Side-chain swaps in a nanobody against a cytochrome c domain protein

The target was a cytochrome c domain-containing protein from an Opitutae bacterium.

Target sequence: MSADEDAPTYENLCAACHGADGRGRTPQGRKMKAGDLRESRLTDEQIARQIRHGSPAKTGSSAMPAVGRDLTDTEVEALVRVVKAFRPPAPPPK

Starting nanobody, numbered sequentially along the chain: DVQLQESGGGLVQAGGSLRLSCAASGSTSSIVAMGWWRQAPGKEREFVARIILGTTTDLADSVKGRFTISIDSAENTLALQMNRLKPEDTAVYYCFATDNRIYWGQGTQVTVSS

Predicted complex (target, then binder):
Amino acid sequence: MSADEDAPTYENLCAACHGADGRGRTPQGRKMKAGDLRESRLTDEQIARQIRHGSPAKTGSSAMPAVGRDLTDTEVEALVRVVKAFRPPAPPPK
Amino acid sequence: DVQLQESGGGLVQAGGSLRLSCAASGSTSSIVAMGWWRQAPGKEREFVARIILGTTTDLADSVKGRFTISIDSAENTLALQMNRLKPEDTAVYYCFATDNRIYWGQGTQVTVSS
């Protein structure tokens, strides 16, 4: 059986720059000035667009590559959920 | 919908250990994170630990080095190993799971006696 090491997971596509903890403080992430996913306020659609198409370079930061250009909608949606899961956990409702 | 059932709570002496479990059932295929919050009497709920499936764990500073979070993917069962327990760890511990929504368990009591 083939290993799942090629699966389109956060570890395989995103973690080299954003880190296993989403902070963007890996050596590559620091070089690329990768964003801290815990501080992101992007909507689901904005995250999906960045996964599929990347983002242009901005002053003080490098462009994000299109790491998920060929992924299915289901695969992109799964990555969006993982990316958002790095945000601070919400307290339970009172 | 997802249902969560905590177990493993109880009374333990300070310095002791306890292992909490949380079983997830229902529509679990989209869950991306599971974790624990706790609430001591008269206090606000406090984050304890979270695992983001396939990536990383995140623990509150007050429990780092003492608690370990893990998941048994075959059974969709979350575990919290609590070592070197202190009286201030006394609380009701609530399991949570996240897809696009947040699901909560009913809670399990942990009491640490001095």

All structures and binding effects described here were predicted by computation rather than measured.

The first mutant, R50H in the binder's CDR2 loop, was predicted to weaken binding. Histidine is shorter than arginine and usually uncharged, but neither design could be placed reliably on the target, so no contact explained the decline. The starting design remained the running best.

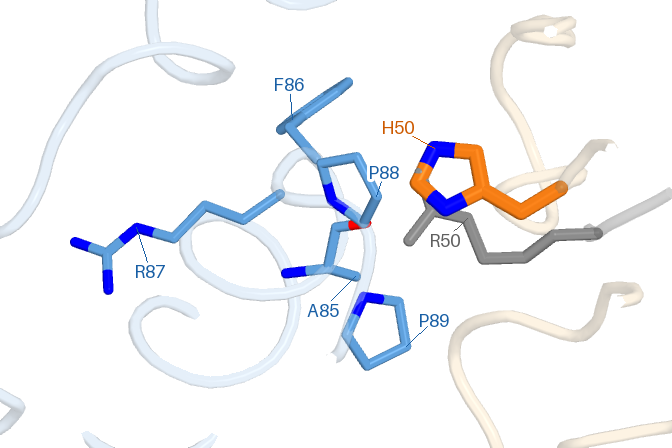
R50H is shown with target residues A85 to P89, the old side chain in gray, the new one in orange and the target in blue. Here and below, any dashes link polar atoms that lie close in one sampled model; the text goes by what most predictions agree on, which may be fewer bonds.

Pairing G54T with T55R in CDR2 left predicted binding essentially unchanged. The swaps replaced a flexible glycine and added a positive charge, yet the binder's position stayed uncertain, and this mutant was set aside.

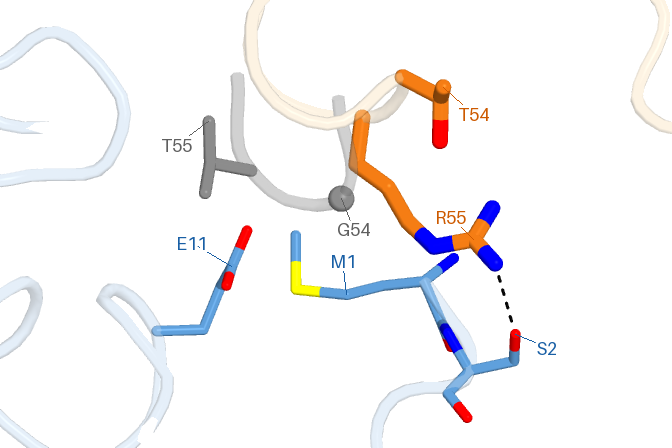
G54T and T55R appear on superimposed binders beside target M1, S2 and E11.

With S30H in CDR1 and I52F in CDR2, predicted affinity fell. Both introduced bulky rings, but without a dependable model of the complex, neither could be singled out as the cause.

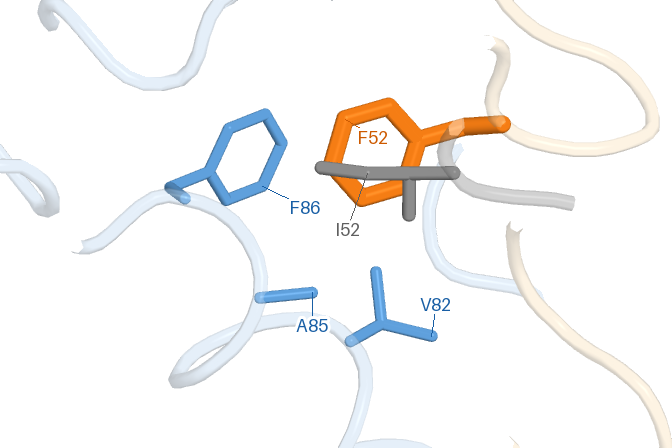
I52F is shown with target V82, A85 and F86.

T55R together with I102N in CDR3 was predicted to strengthen binding. The binder now had a well-defined placement, in which its R55 formed a salt bridge with E11 on a target helix, while its N102 only grazed target A90. The charge pair may have helped, as may a polar residue replacing a hydrophobic one at the interface's edge. However, T55R had brought no gain alongside G54T, and neither swap was tested alone. Both entered the running best.

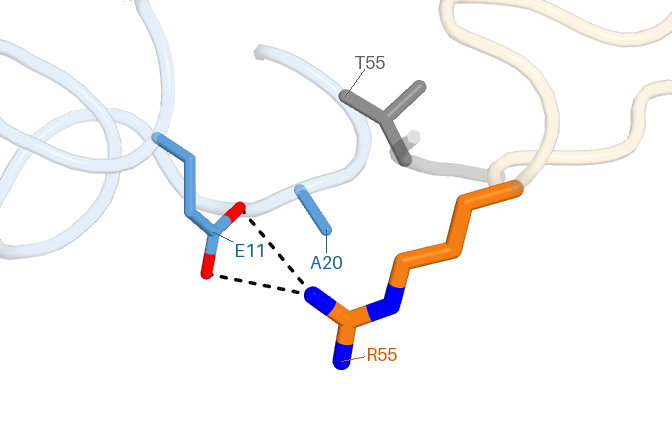
T55R appears on superimposed binders beside target E11 and A20.

The modelled interaction got weaker with V32I in CDR1. The binder's V32 had rested against R81, V82 and A85 on a target helix, and the mutant had no reliable placement. Isoleucine adds just one carbon, so side-chain shape may have mattered here.

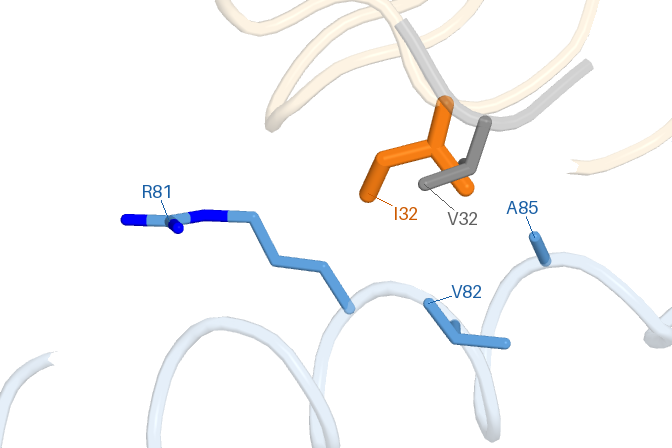
V32I is shown with target R81, V82 and A85.

Predicted affinity fell sharply for R50V with R55V, both in CDR2. The binder's R50 had hydrogen-bonded to the backbone of target A85, F86 and R87 and lain against P89, while its R55 had paired with target E11. Valine's side chain offers neither hydrogen bonds nor charge, which plausibly explained why the complex became uncertain.

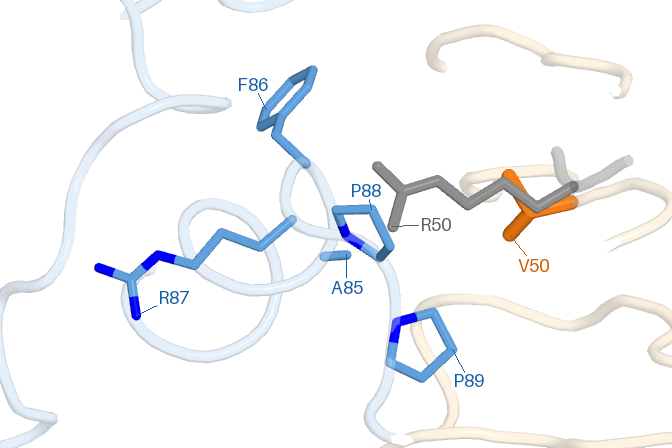
R50V is drawn beside target residues A85 to P89.

Combining V32S in CDR1 with N100Q in CDR3 greatly reduced predicted binding. Both original residues had touched target R81, and the valine also met V82 and A85. Serine offers less nonpolar surface and glutamine moves the amide outward, so either could have cost the binder its defined placement.

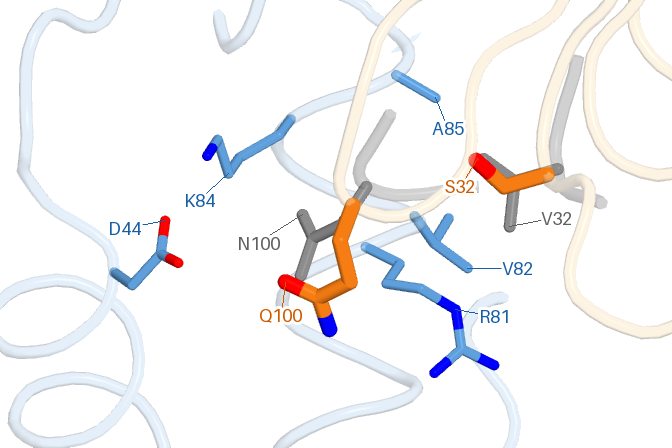
V32S and N100Q are shown with target D44, R81, V82, K84 and A85.

The mutant carrying A33F in CDR1 and F96V in CDR3 was far inferior by the score. The binder's A33 had only brushed target A85, and its F96 target P89. Such light contacts did not readily explain why no reliable complex emerged, though a ring at position 33 may have crowded its neighbours.

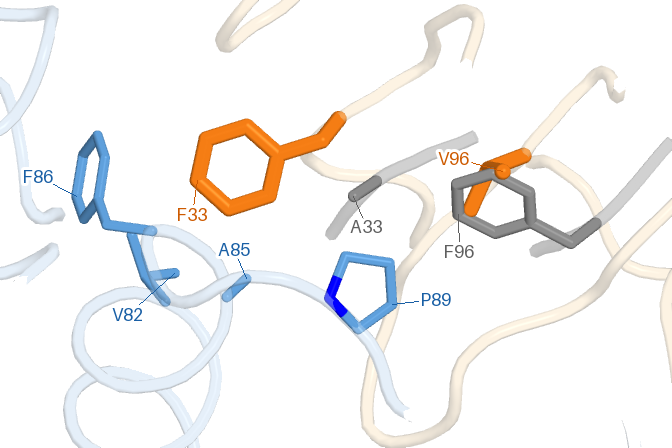
A33F and F96V are drawn with target V82, A85, F86 and P89.

On its own, F96L was predicted to weaken binding. Leucine preserved the hydrophobic character, yet the binder's placement became uncertain. Despite its marginal contact with target P89, the aromatic ring may have helped shape the binding surface.

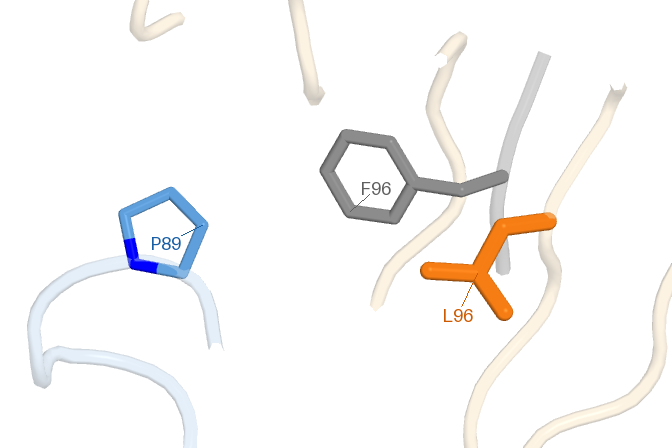
F96L is shown beside target P89.

Predicted affinity rose with I52L and T57L in CDR2. The binder's L52 lay against target A85 and F86, as isoleucine had, while L57 reached target D21 and F86 where threonine had made no lasting contact. Elsewhere, binder S30 met target R81 and binder R45 met P91, although binder V32 lost A85 and binder T56 lost its packing and backbone hydrogen bond with A20. Fuller hydrophobic cover for target F86 was a plausible reason for the gain, but the swaps were not separated. Both joined the running best.

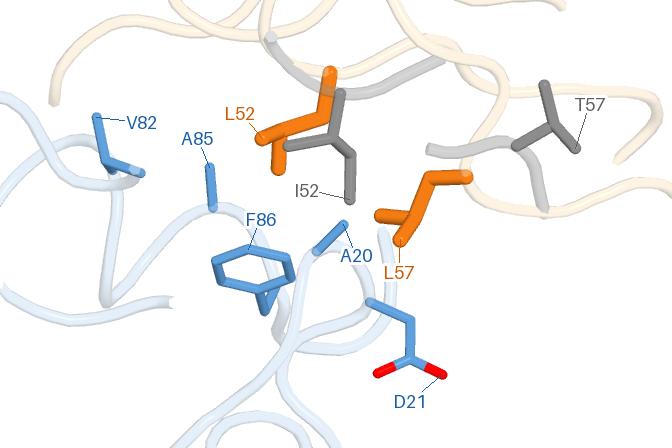
I52L and T57L are shown with target A20, D21, V82, A85 and F86.

V32L left the modelled interaction about as strong as before. Leucine retained target R81 and V82 and added A85. Binder W104 gained a hydrogen bond to the backbone of target A90, binder L53 traded target V82 for Y10, and binder S30 lost R81. These shifts apparently cancelled out, and valine was kept.

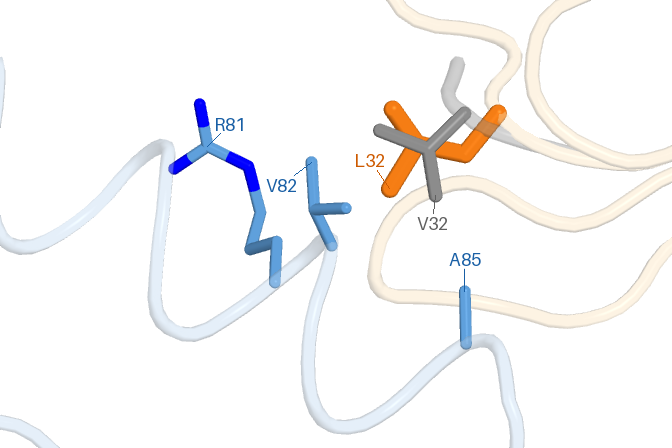
V32L is drawn with target R81, V82 and A85.

The single CDR3 swap T98F improved predicted binding. Threonine had made no consistent contact, whereas phenylalanine lay against target K84 and A85, probably suiting the lysine's hydrocarbon stem and the alanine's methyl group. Nearby, binder N100 gained hydrogen bonds to target D44 and K84 and packed against the latter, suggesting that the ring also helped position the loop. F98 was carried into the running best.

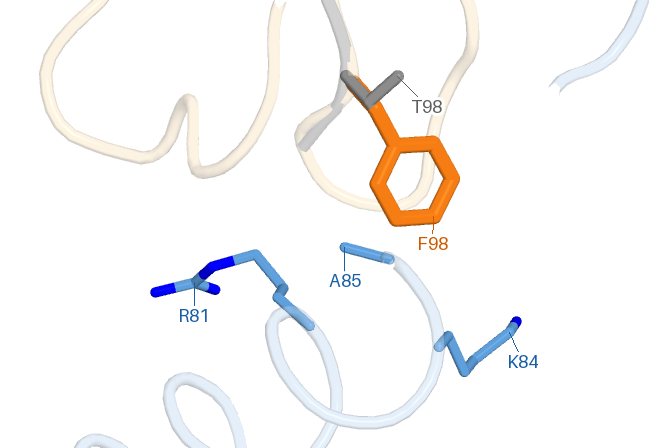
T98F is shown with target R81, K84 and A85.

Next door in CDR3, D99T lowered predicted affinity. Both side chains only skimmed target R81, but three binder residues lost contacts: S30 with target R81, F96 with P89, and W104 its hydrogen bond to the A90 backbone. The aspartate may therefore have acted indirectly, by supporting the loop's shape.

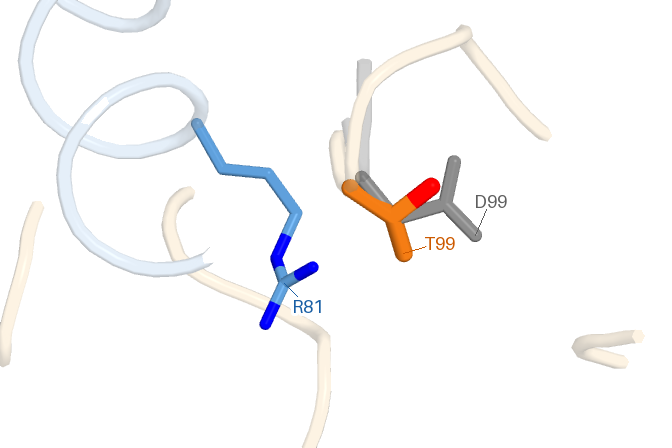
D99T is drawn beside target R81.

R50Y with L57R made the modelled interaction much weaker. The binder's R50 had hydrogen-bonded to the backbone of target A85 and R87 and touched P89, while its L57 had covered D21 and F86. Tyrosine cannot reproduce arginine's array of hydrogen-bond donors, and any attraction between the new R57 and target D21 was apparently too little to yield a defined complex.

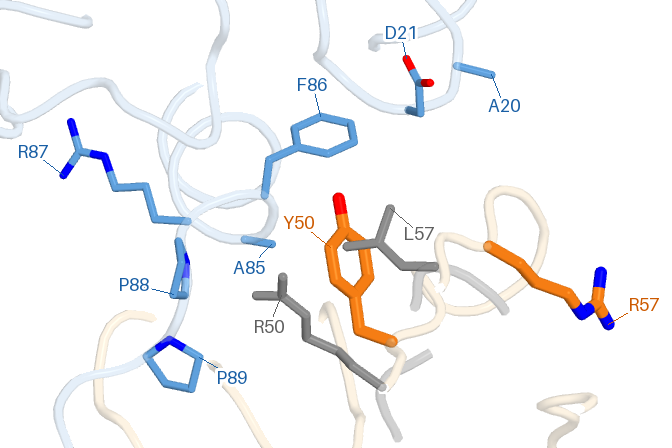
R50Y and L57R are shown with target A20, D21 and A85 to P89.

Together, the CDR3 swaps F96H and N100T were predicted to weaken binding greatly. Histidine still met target P89 and threonine still met R81, but the asparagine's hydrogen bonds to target D44 and K84 disappeared, along with its packing against K84. Binder framework residue W37 also lost its hydrogen bond to target A90 and its packing with A90 and P91. Threonine was probably too short to replace the amide, though either swap could have contributed.

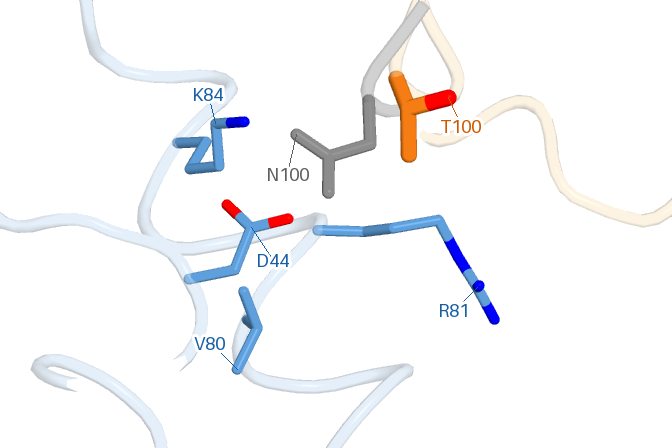
N100T is shown with target D44, V80, R81 and K84.

For R50G with L53K in CDR2, predicted affinity fell steeply. Glycine removed the side chain that had engaged the target backbone, and lysine put a charge where leucine had met the nonpolar target V82. Either might have explained why the mutant could not be placed reliably.

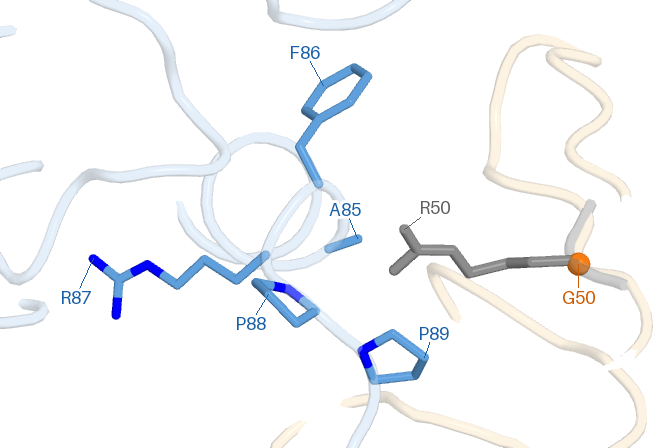
R50G appears on superimposed binders beside target residues A85 to P89.

R50E combined with L57I was far inferior by the score. Glutamate cannot normally donate hydrogen bonds to backbone carbonyls as arginine does, and isoleucine altered the shape presented to target D21 and F86. With no trustworthy model of this complex, both explanations remained inferences.

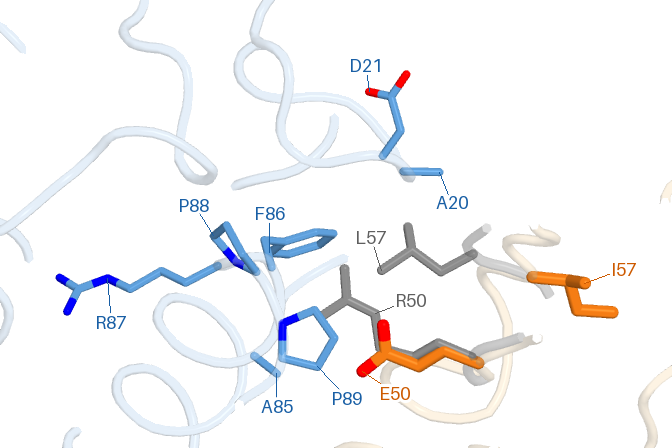
R50E and L57I appear on superimposed binders beside target A20, D21 and A85 to P89.

The best design overall carried I52L, T55R, T57L, T98F and I102N. Its interface was modelled with confidence, and its predicted binding was far stronger than that of the starting nanobody.

Final sequence: DVQLQESGGGLVQAGGSLRLSCAASGSTSSIVAMGWWRQAPGKEREFVARILLGRTLDLADSVKGRFTISIDSAENTLALQMNRLKPEDTAVYYCFAFDNRNYWGQGTQVTVSS

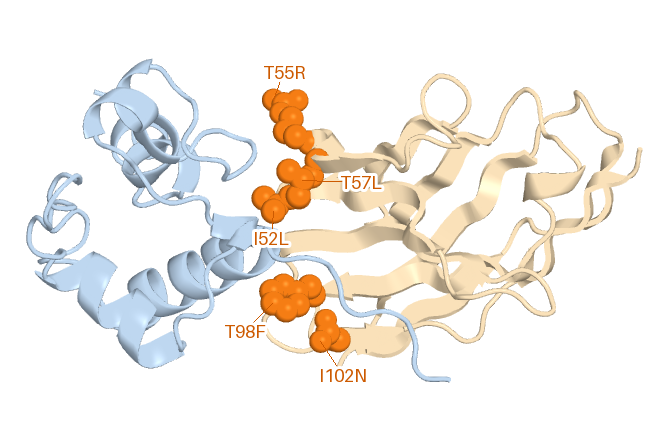
The final complex shows the target in pale blue and the binder in pale orange, with side chains that differ from the start as orange spheres.

Against this target, the predictions favored a binder that covered the helix at R81 to F86 with mostly hydrophobic side chains: valine or leucine at 32, leucines at 52, 53 and 57, and phenylalanine at 98. Along the target's proline-rich tail, they favored the aromatic surface of binder W37, F47, Y94, F96 and W104, with W37, W104 and R45 also hydrogen-bonding to the target backbone.

The favored polar anchors were arginine at binder position 50, for the backbone of target A85 and R87, and asparagine at 100, for target D44 and K84. Binder R55 was retained, but its salt bridge was not among the final contacts. The predictions argued against replacing R50, since every mutant that did so fared worse, although only R50H was tested alone. They also disfavored isoleucine at 32, leucine at 96 and threonine at 99, and, on the weaker evidence of paired swaps, a bulky ring at 33 or polar side chains at 32, 53 and 57.